Researcher: The target is an ACT domain-containing protein from an unclassified Streptomyces, possibly just one domain of it: MTLTRSDALPEVVTACHTLTVTVQDGGHALTRISATLNNLSVRALSYRASDGGGLAVCEIVVPVADSPRAQAKLLRCVDIVGLTARPARGLPVEPS

The starting design is a 92-residue minibinder: SLVKYAIIRIVIDAKGNATITDGDKTVTVTIDEAEVEVKELAKDPSLKKAAALFKEARQVMKKVKAWAKLNGDDDIDKFTATLEFIKKVKPN

A model of the two together, with the target as the first chain:
Amino acid sequence: MTLTRSDALPEVVTACHTLTVTVQDGGHALTRISATLNNLSVRALSYRASDGGGLAVCEIVVPVADSPRAQAKLLRCVDIVGLTARPARGLPVEPS
Amino acid sequence: SLVKYAIIRIVIDAKGNATITDGDKTVTVTIDEAEVEVKELAKDPSLKKAAALFKEARQVMKKVKAWAKLNGDDDIDKFTATLEFIKKVKPN
């Protein structure tokens, strides 16, 4: 492997959390979640809903630095049934 | 008599373009074209829920550029938002 000083920098990856939000009956839930995430560095978002109703699942990827604030904001949404946070791709975080 | 379930998938990239997959058909639309697609979907009463999700997808498309700009560094082209709606086709 032949490295110059500058080659070492292009591989930097931001450590992220994946937040998994479970909401009851979609209504405008995706719109509210999106609005709740204003001013946060959202790296990826997924939302899965069904025609038959029931629960929708939203996964949101944010930098670790934003995760506590994102979680606090999301927990204030009245439609949320559950919220979990886990390390995402990039620099792994392995809690013990 | 049962119908399969199909997935309508909407993938929104960092530029705010939406790629819509419905079974074996795929189309890519801009924000302006997305408005047309929502109106066409809403004409069919059996697709009202899909049209509603697509309308919310338009709101996400408006935010994607702002989120990508805040991320704004080495991964701007890799940002995606994925929306999936499972519609009734009555699986066995």
């Amino acid at each position: 492997m032949t490295l110059t000083r500058s080659d070492a920098l292009p591989e930097v990856v931001t450590a992220c959390h994946t937040l998994t939000v479970t909401v009851q009956d979609g209504g405008h839930a995706l719109t509210r979640i999106s609005a709740t995430l204003n001013n946060l560095s959202v790296r990826a978002l997924s939302y899965r809903a069904s025609d038959g109703g029931g629960l929708a699942v939203c996964e949101i990827v944010v930098p670790v630095a934003d995760s506590p604030r994102a979680q606090a904001k999301l927990l204030r949404c009245v439609d949320i049934v559950g919220l979990t946070a886990r390390p995402a791709r990039g620099l792994p975080v392995e809690p013990s | 008599s049962l119908v399969k379930y199909a997935i309508i998938r909407i993938v929104i990239d960092a530029k705010g373009n939406a790629t819509i997959t419905d079974g074996d058909k795929t189309v890519t639309v801009t924000i302006d074209e997305a408005e047309v697609e929502v109106k066409e979907l809403a004409k069919d009463p059996s697709l009202k829920k899909a049209a509603a999700l697509f309308k919310e997808a338009r709101q996400v498309m408006k935010k994607v550029k702002a989120w990508a700009k805040l991320n704004g560094d080495d991964d701007i082209d890799k940002f995606t938002a994925t929306l999936e709606f499972i519609k009734k086709v009555k699986p066995n």

How does it sit on the target?

Modeller: The structures and binding outcomes here are all computed predictions, so experiments might show something different. Binder strand 4 pairs with the target backbone at L45, Y47, A49 and D51. Alongside it, binder helix 2 runs across the target helix bearing L30, T31 and S34, reaching the target loop from N39 to V42. A binder loop lies near target R43.

Researcher: What's the binding outcome of V60M, in the binder's helix 2?

Modeller: A predicted reduction. Valine rests against target L30, whereas methionine contacts target L45, which binder A81 stops touching. Hydrogen bonds from binder K49 and K63 also disappear. The longer side chain may disturb how the helix sits. The starting design remains our template, meaning the best design so far.

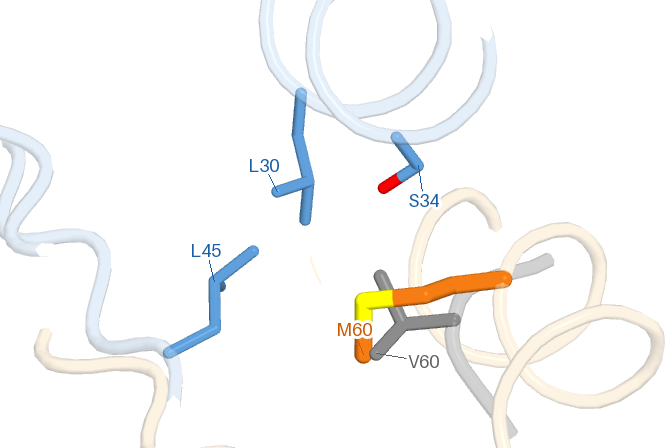
V60M is shown with the old side chain in gray, the new one in orange, and target L30, S34 and L45 in blue. Here and below, any dashes link polar atoms that lie close in one sampled model; the text counts only contacts that most of the models share.

Researcher: Would replacing the template with the I86P mutant, in strand 4, improve binding?

Modeller: Yes, an improvement is predicted. Isoleucine makes backbone hydrogen bonds with target A49 and D51 and touches S50. Proline gives up those bonds and nestles against target A49, S50 and D51, while binder F85 loses contact there. The target strand becomes a loop here, so a rigid ring may suit it better than continued pairing. I86P joins the template.

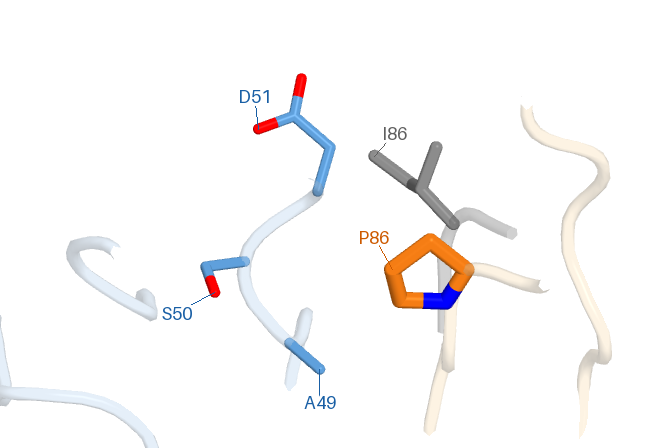
I86P is shown beside target A49, S50 and D51.

Researcher: Say what V60I, in helix 2, does to the interaction.

Modeller: It loosens the predicted interaction. Isoleucine still touches target L30, but binder E56 loses a hydrogen bond to target T31, and binder W67 leaves target S34. Even an extra methyl group may nudge the helix. Valine stays.

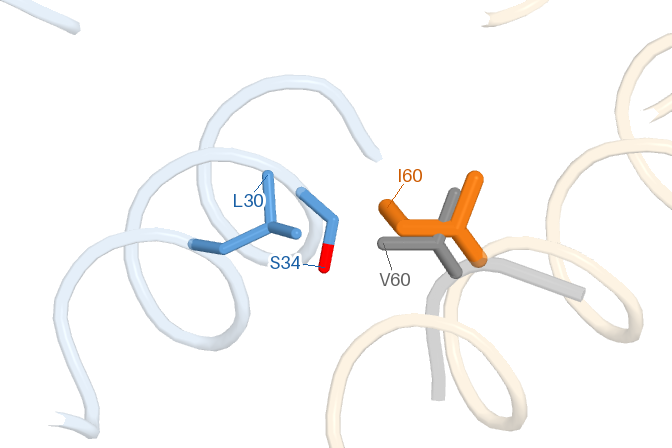
V60I is shown with target L30 and S34.

Researcher: What's the outcome of L83E, in strand 4?

Modeller: A large reduction in predicted binding. Leucine lies against target L30, and with glutamate the binder cannot be placed reliably, so its new contacts are unknown. The likely cost is burying a charge against a hydrophobic surface. The template keeps leucine.

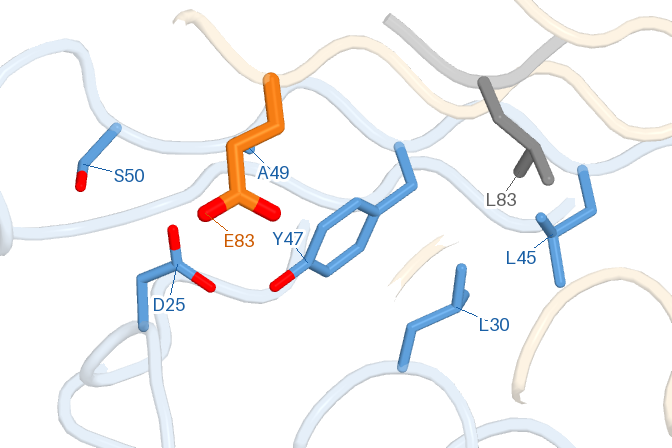
The L83E mutant is laid onto the template's pose, with target L30, L45 and Y47 among the residues drawn.

Researcher: Would E84N, next along that strand, improve on the template?

Modeller: No, it's a predicted setback. Both residues pair with the backbone of target Y47 and A49 and touch R48, so the contacts don't explain it. Losing a negative charge near that arginine is a plausible cause. Glutamate stays.

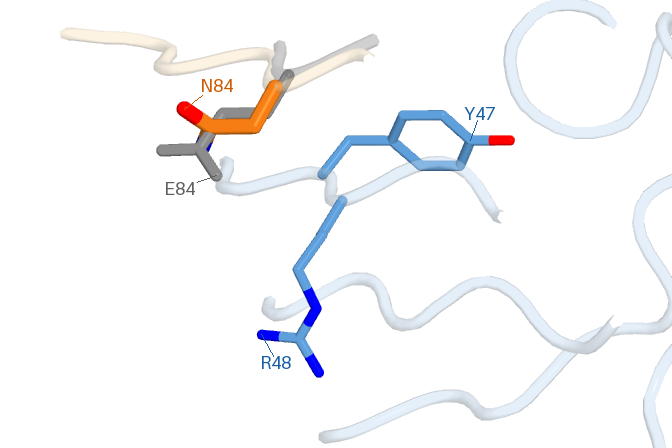
E84N is shown beside target Y47 and R48.

Researcher: Tell me what L70E, late in helix 2, does to the interaction.

Modeller: It loosens it greatly in the prediction. Leucine covers target N39, L40 and S41, while glutamate finds no lasting contact. Binder W67 also loses its hold on target S34, L37 and L45, and a new salt bridge from binder K49 to target D25 doesn't compensate. Glutamate probably prefers water to this loop, so the swap is dropped.

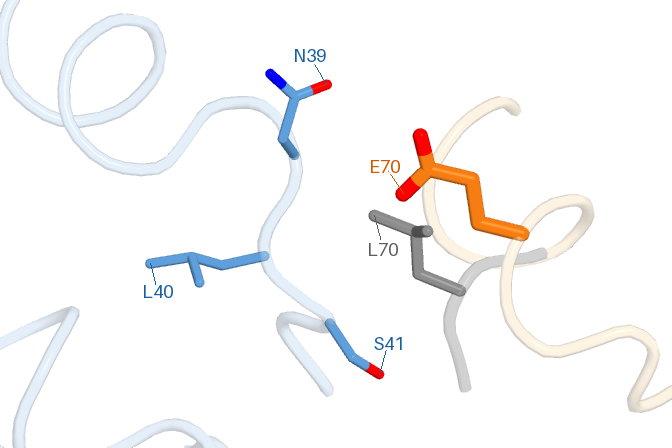
L70E is shown with target N39, L40 and S41.

Researcher: What's the binding outcome of F79M, in the loop before strand 4?

Modeller: A predicted improvement. Methionine touches target V42, R43 and A44, just as phenylalanine does. Binder F85 gains contact with target A49, and binder L70 loses target S41. A flexible chain may fit better than a rigid ring, though the contacts don't settle that. F79M joins I86P in the template.

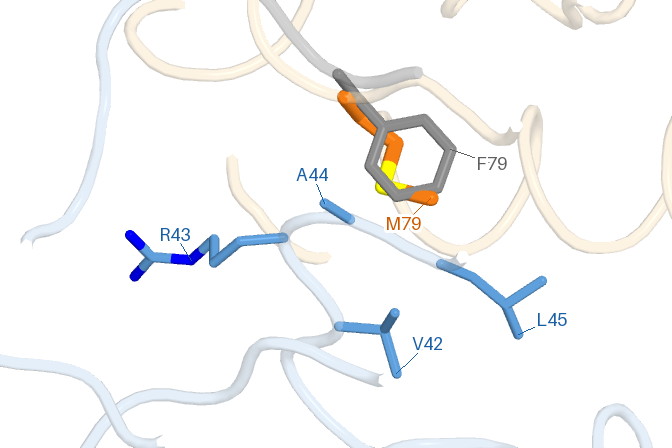
F79M is shown against target V42, R43, A44 and L45.

Researcher: Would the K63P mutant, in helix 2, make a better template?

Modeller: No, a large setback is predicted. Proline keeps lysine's contact with target S34 but loses its hydrogen bond to target N38. Binder W67 picks up that asparagine, while binder M79 and F85 lose target V42 and Y47, respectively. Proline also lacks the backbone hydrogen a helix needs, so it probably distorts this one. Lysine stays.

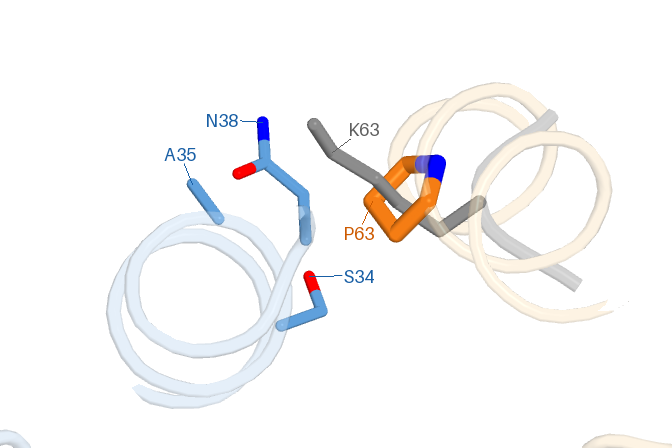
K63P is shown near target S34, A35 and N38.

Researcher: Say what D77S, in the loop after helix 2, does to the interaction.

Modeller: Nothing notable; the predicted interaction holds. Neither aspartate nor serine keeps a steady contact with the target, which probably explains the tolerance. The template is unchanged.

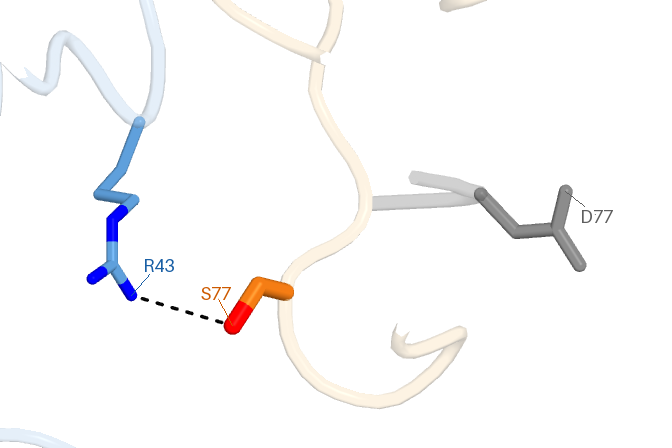
D77S is shown with target R43, the old binder being laid onto the new pose.

Researcher: What's the outcome of D75E, in the same loop?

Modeller: A reduction in predicted binding. Binder D75 forms a salt bridge with target R43 in the starting design, but it has no persistent target contact in the current template, and neither does glutamate. The contacts leave this result unexplained. Aspartate stays.

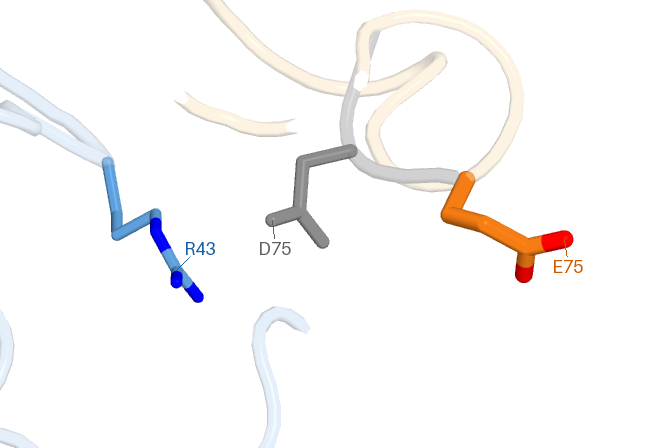
D75E is shown with target R43.

Researcher: Would taking W67M, in helix 2, improve binding?

Modeller: No, it's a large predicted setback. Tryptophan spans target S34, L37, V42 and L45 and donates a hydrogen bond to the backbone of L37. The mutant has no trustworthy bound arrangement. Methionine offers neither the broad ring nor its donor, which suggests that hydrophobicity alone is insufficient here. Tryptophan stays.

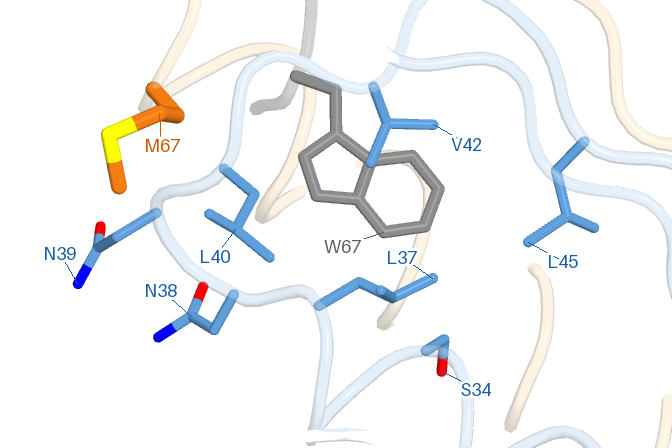
The W67M mutant is laid onto the template's pose, near target residues including S34, L37, V42 and L45.

Researcher: What does E84L, in strand 4, do to the interaction?

Modeller: It's predicted to loosen it. In this template, glutamate forms a salt bridge with target R48. Leucine preserves the backbone pairing and still touches the arginine, so the missing charge is the likely cost. The swap is not kept.

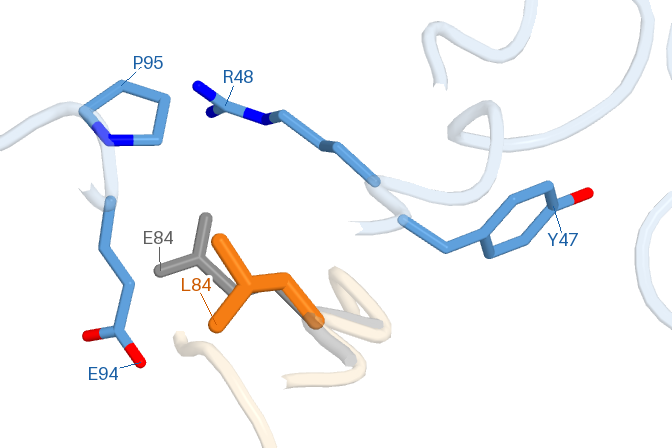
E84L is shown with target Y47, R48, E94 and P95.

Researcher: What's the binding outcome of E56L, in helix 2?

Modeller: No meaningful shift is predicted. Glutamate touches target H28, L30 and T31, hydrogen bonding to the backbone of L30 and T31 and to the threonine's side chain. Leucine retains only contact with target L30, and binder F85 loses target Y47. Perhaps hydrophobic packing and easier removal from water offset the lost bonds. The template keeps glutamate.

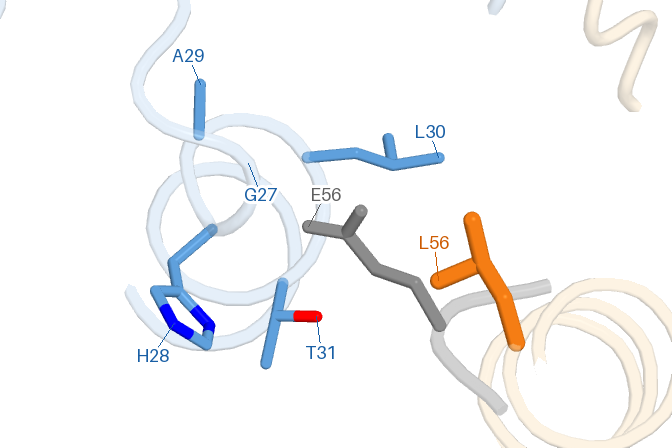
E56L is shown beside target G27 through T31.

Researcher: Would replacing the template with the V64M mutant, also in helix 2, help?

Modeller: Yes, predicted binding improves. Valine has no sustained target contact, while methionine reaches target V42, R43 and A44. The binder shifts: its K49 forms a salt bridge with target D25, its L53 meets target Y47, and its V60 meets target L45. In exchange, binder E56 and W67 lose hydrogen bonds to the backbone of target L30 and L37, respectively, and binder K63 stops packing against target S34. Both the longer reach and the new seating may contribute. V64M is carried forward.

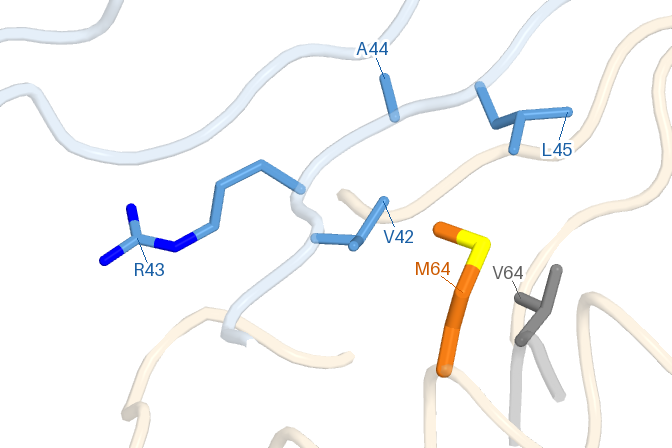
V64M is shown against target V42, R43, A44 and L45.

Researcher: Say what V60I does to the interaction on this template.

Modeller: It loosens the predicted interaction greatly. Valine now touches both target L30 and L45. Isoleucine keeps only L30, and the salt bridge from binder K49 to target D25 goes. Together with the earlier swaps here, that suggests little room for anything larger than valine, which stays.

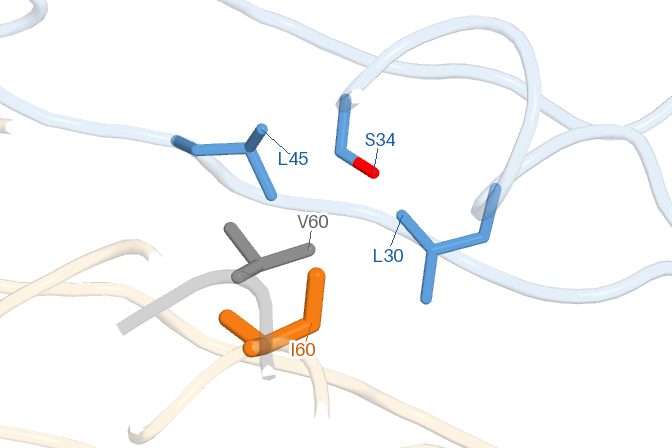
V60I is shown with target L30, S34 and L45.

Researcher: What's the outcome of E56F, in helix 2?

Modeller: A large reduction in predicted binding. Phenylalanine touches only target L30, giving up H28 and the hydrogen bonds to T31. The binder moves, gaining contacts through its Q59, K63 and W67 but losing those its K49, L53 and V60 acquired with V64M. Leucine loses hydrogen bonds here without penalty, so the ring's bulk may be the problem, although the templates differ. Glutamate stays.

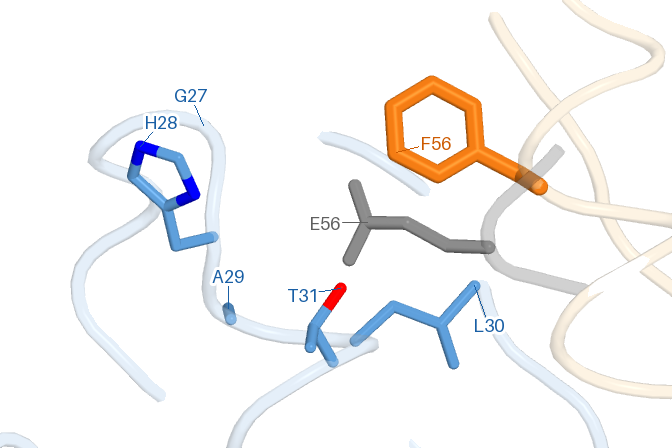
E56F is shown beside target G27 through T31.

Researcher: Would E84A, in strand 4, improve on the template?

Modeller: No, a large setback is predicted. Alanine keeps the backbone pairing and contact with target R48 but cannot form the salt bridge. Binder K49, V60 and M64 lose target D25, L45 and V42, respectively, despite gains at binder E56, K63 and W67. As with asparagine and leucine, the result points to a need for negative charge. The swap is dropped.

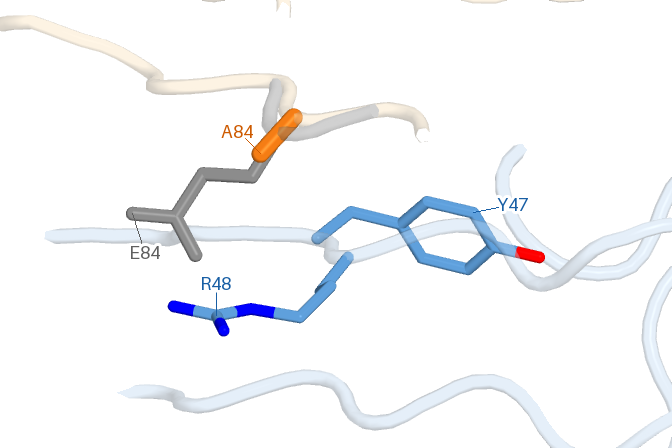
E84A is shown beside target Y47 and R48.

Researcher: Which design comes out best overall?

Modeller: The one carrying I86P, F79M and V64M. It is predicted to bind far better than the start, with a confidently modelled interface: SLVKYAIIRIVIDAKGNATITDGDKTVTVTIDEAEVEVKELAKDPSLKKAAALFKEARQVMKKMKAWAKLNGDDDIDKMTATLEFPKKVKPN

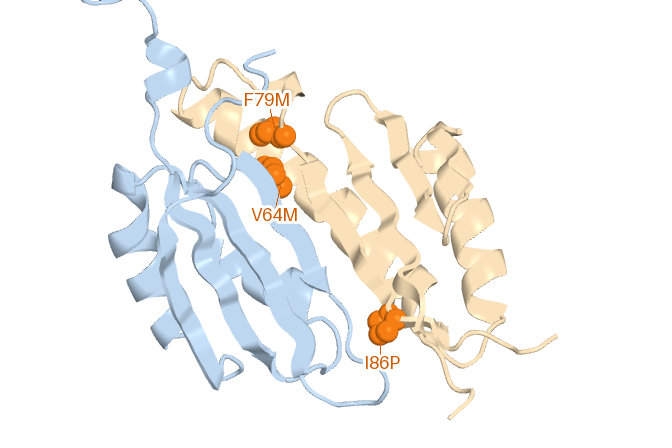
The whole final complex is shown with the target in pale blue, the binder in pale orange, and side chains that differ from the start as orange spheres.

Researcher: What does this target want from a binder?

Modeller: The predictions favor a strand that pairs with target L45, Y47 and A49 through the backbone of binder T80, T82 and E84. Along it, they favor hydrophobic L83 near target L30 and Y47, a negative charge at 84 facing target R48, and proline at 86 against the target loop.

On the binder's helix, they favor compact valine at 60, methionine at 64 reaching target V42 to A44, broad tryptophan at 67, and leucine over glutamate at 70. Methionine also suits binder loop position 79. Binder E56 hydrogen bonds to target T31, though leucine is tolerated in an earlier template.

They argue against putting glutamate at binder 70 or 83, enlarging 60, neutralizing 84, replacing tryptophan 67 with methionine, or placing phenylalanine at 56 or proline at 63. Even positions without steady target contacts need care: the binder's loop tolerates D77S, yet the conservative D75E lowers predicted binding.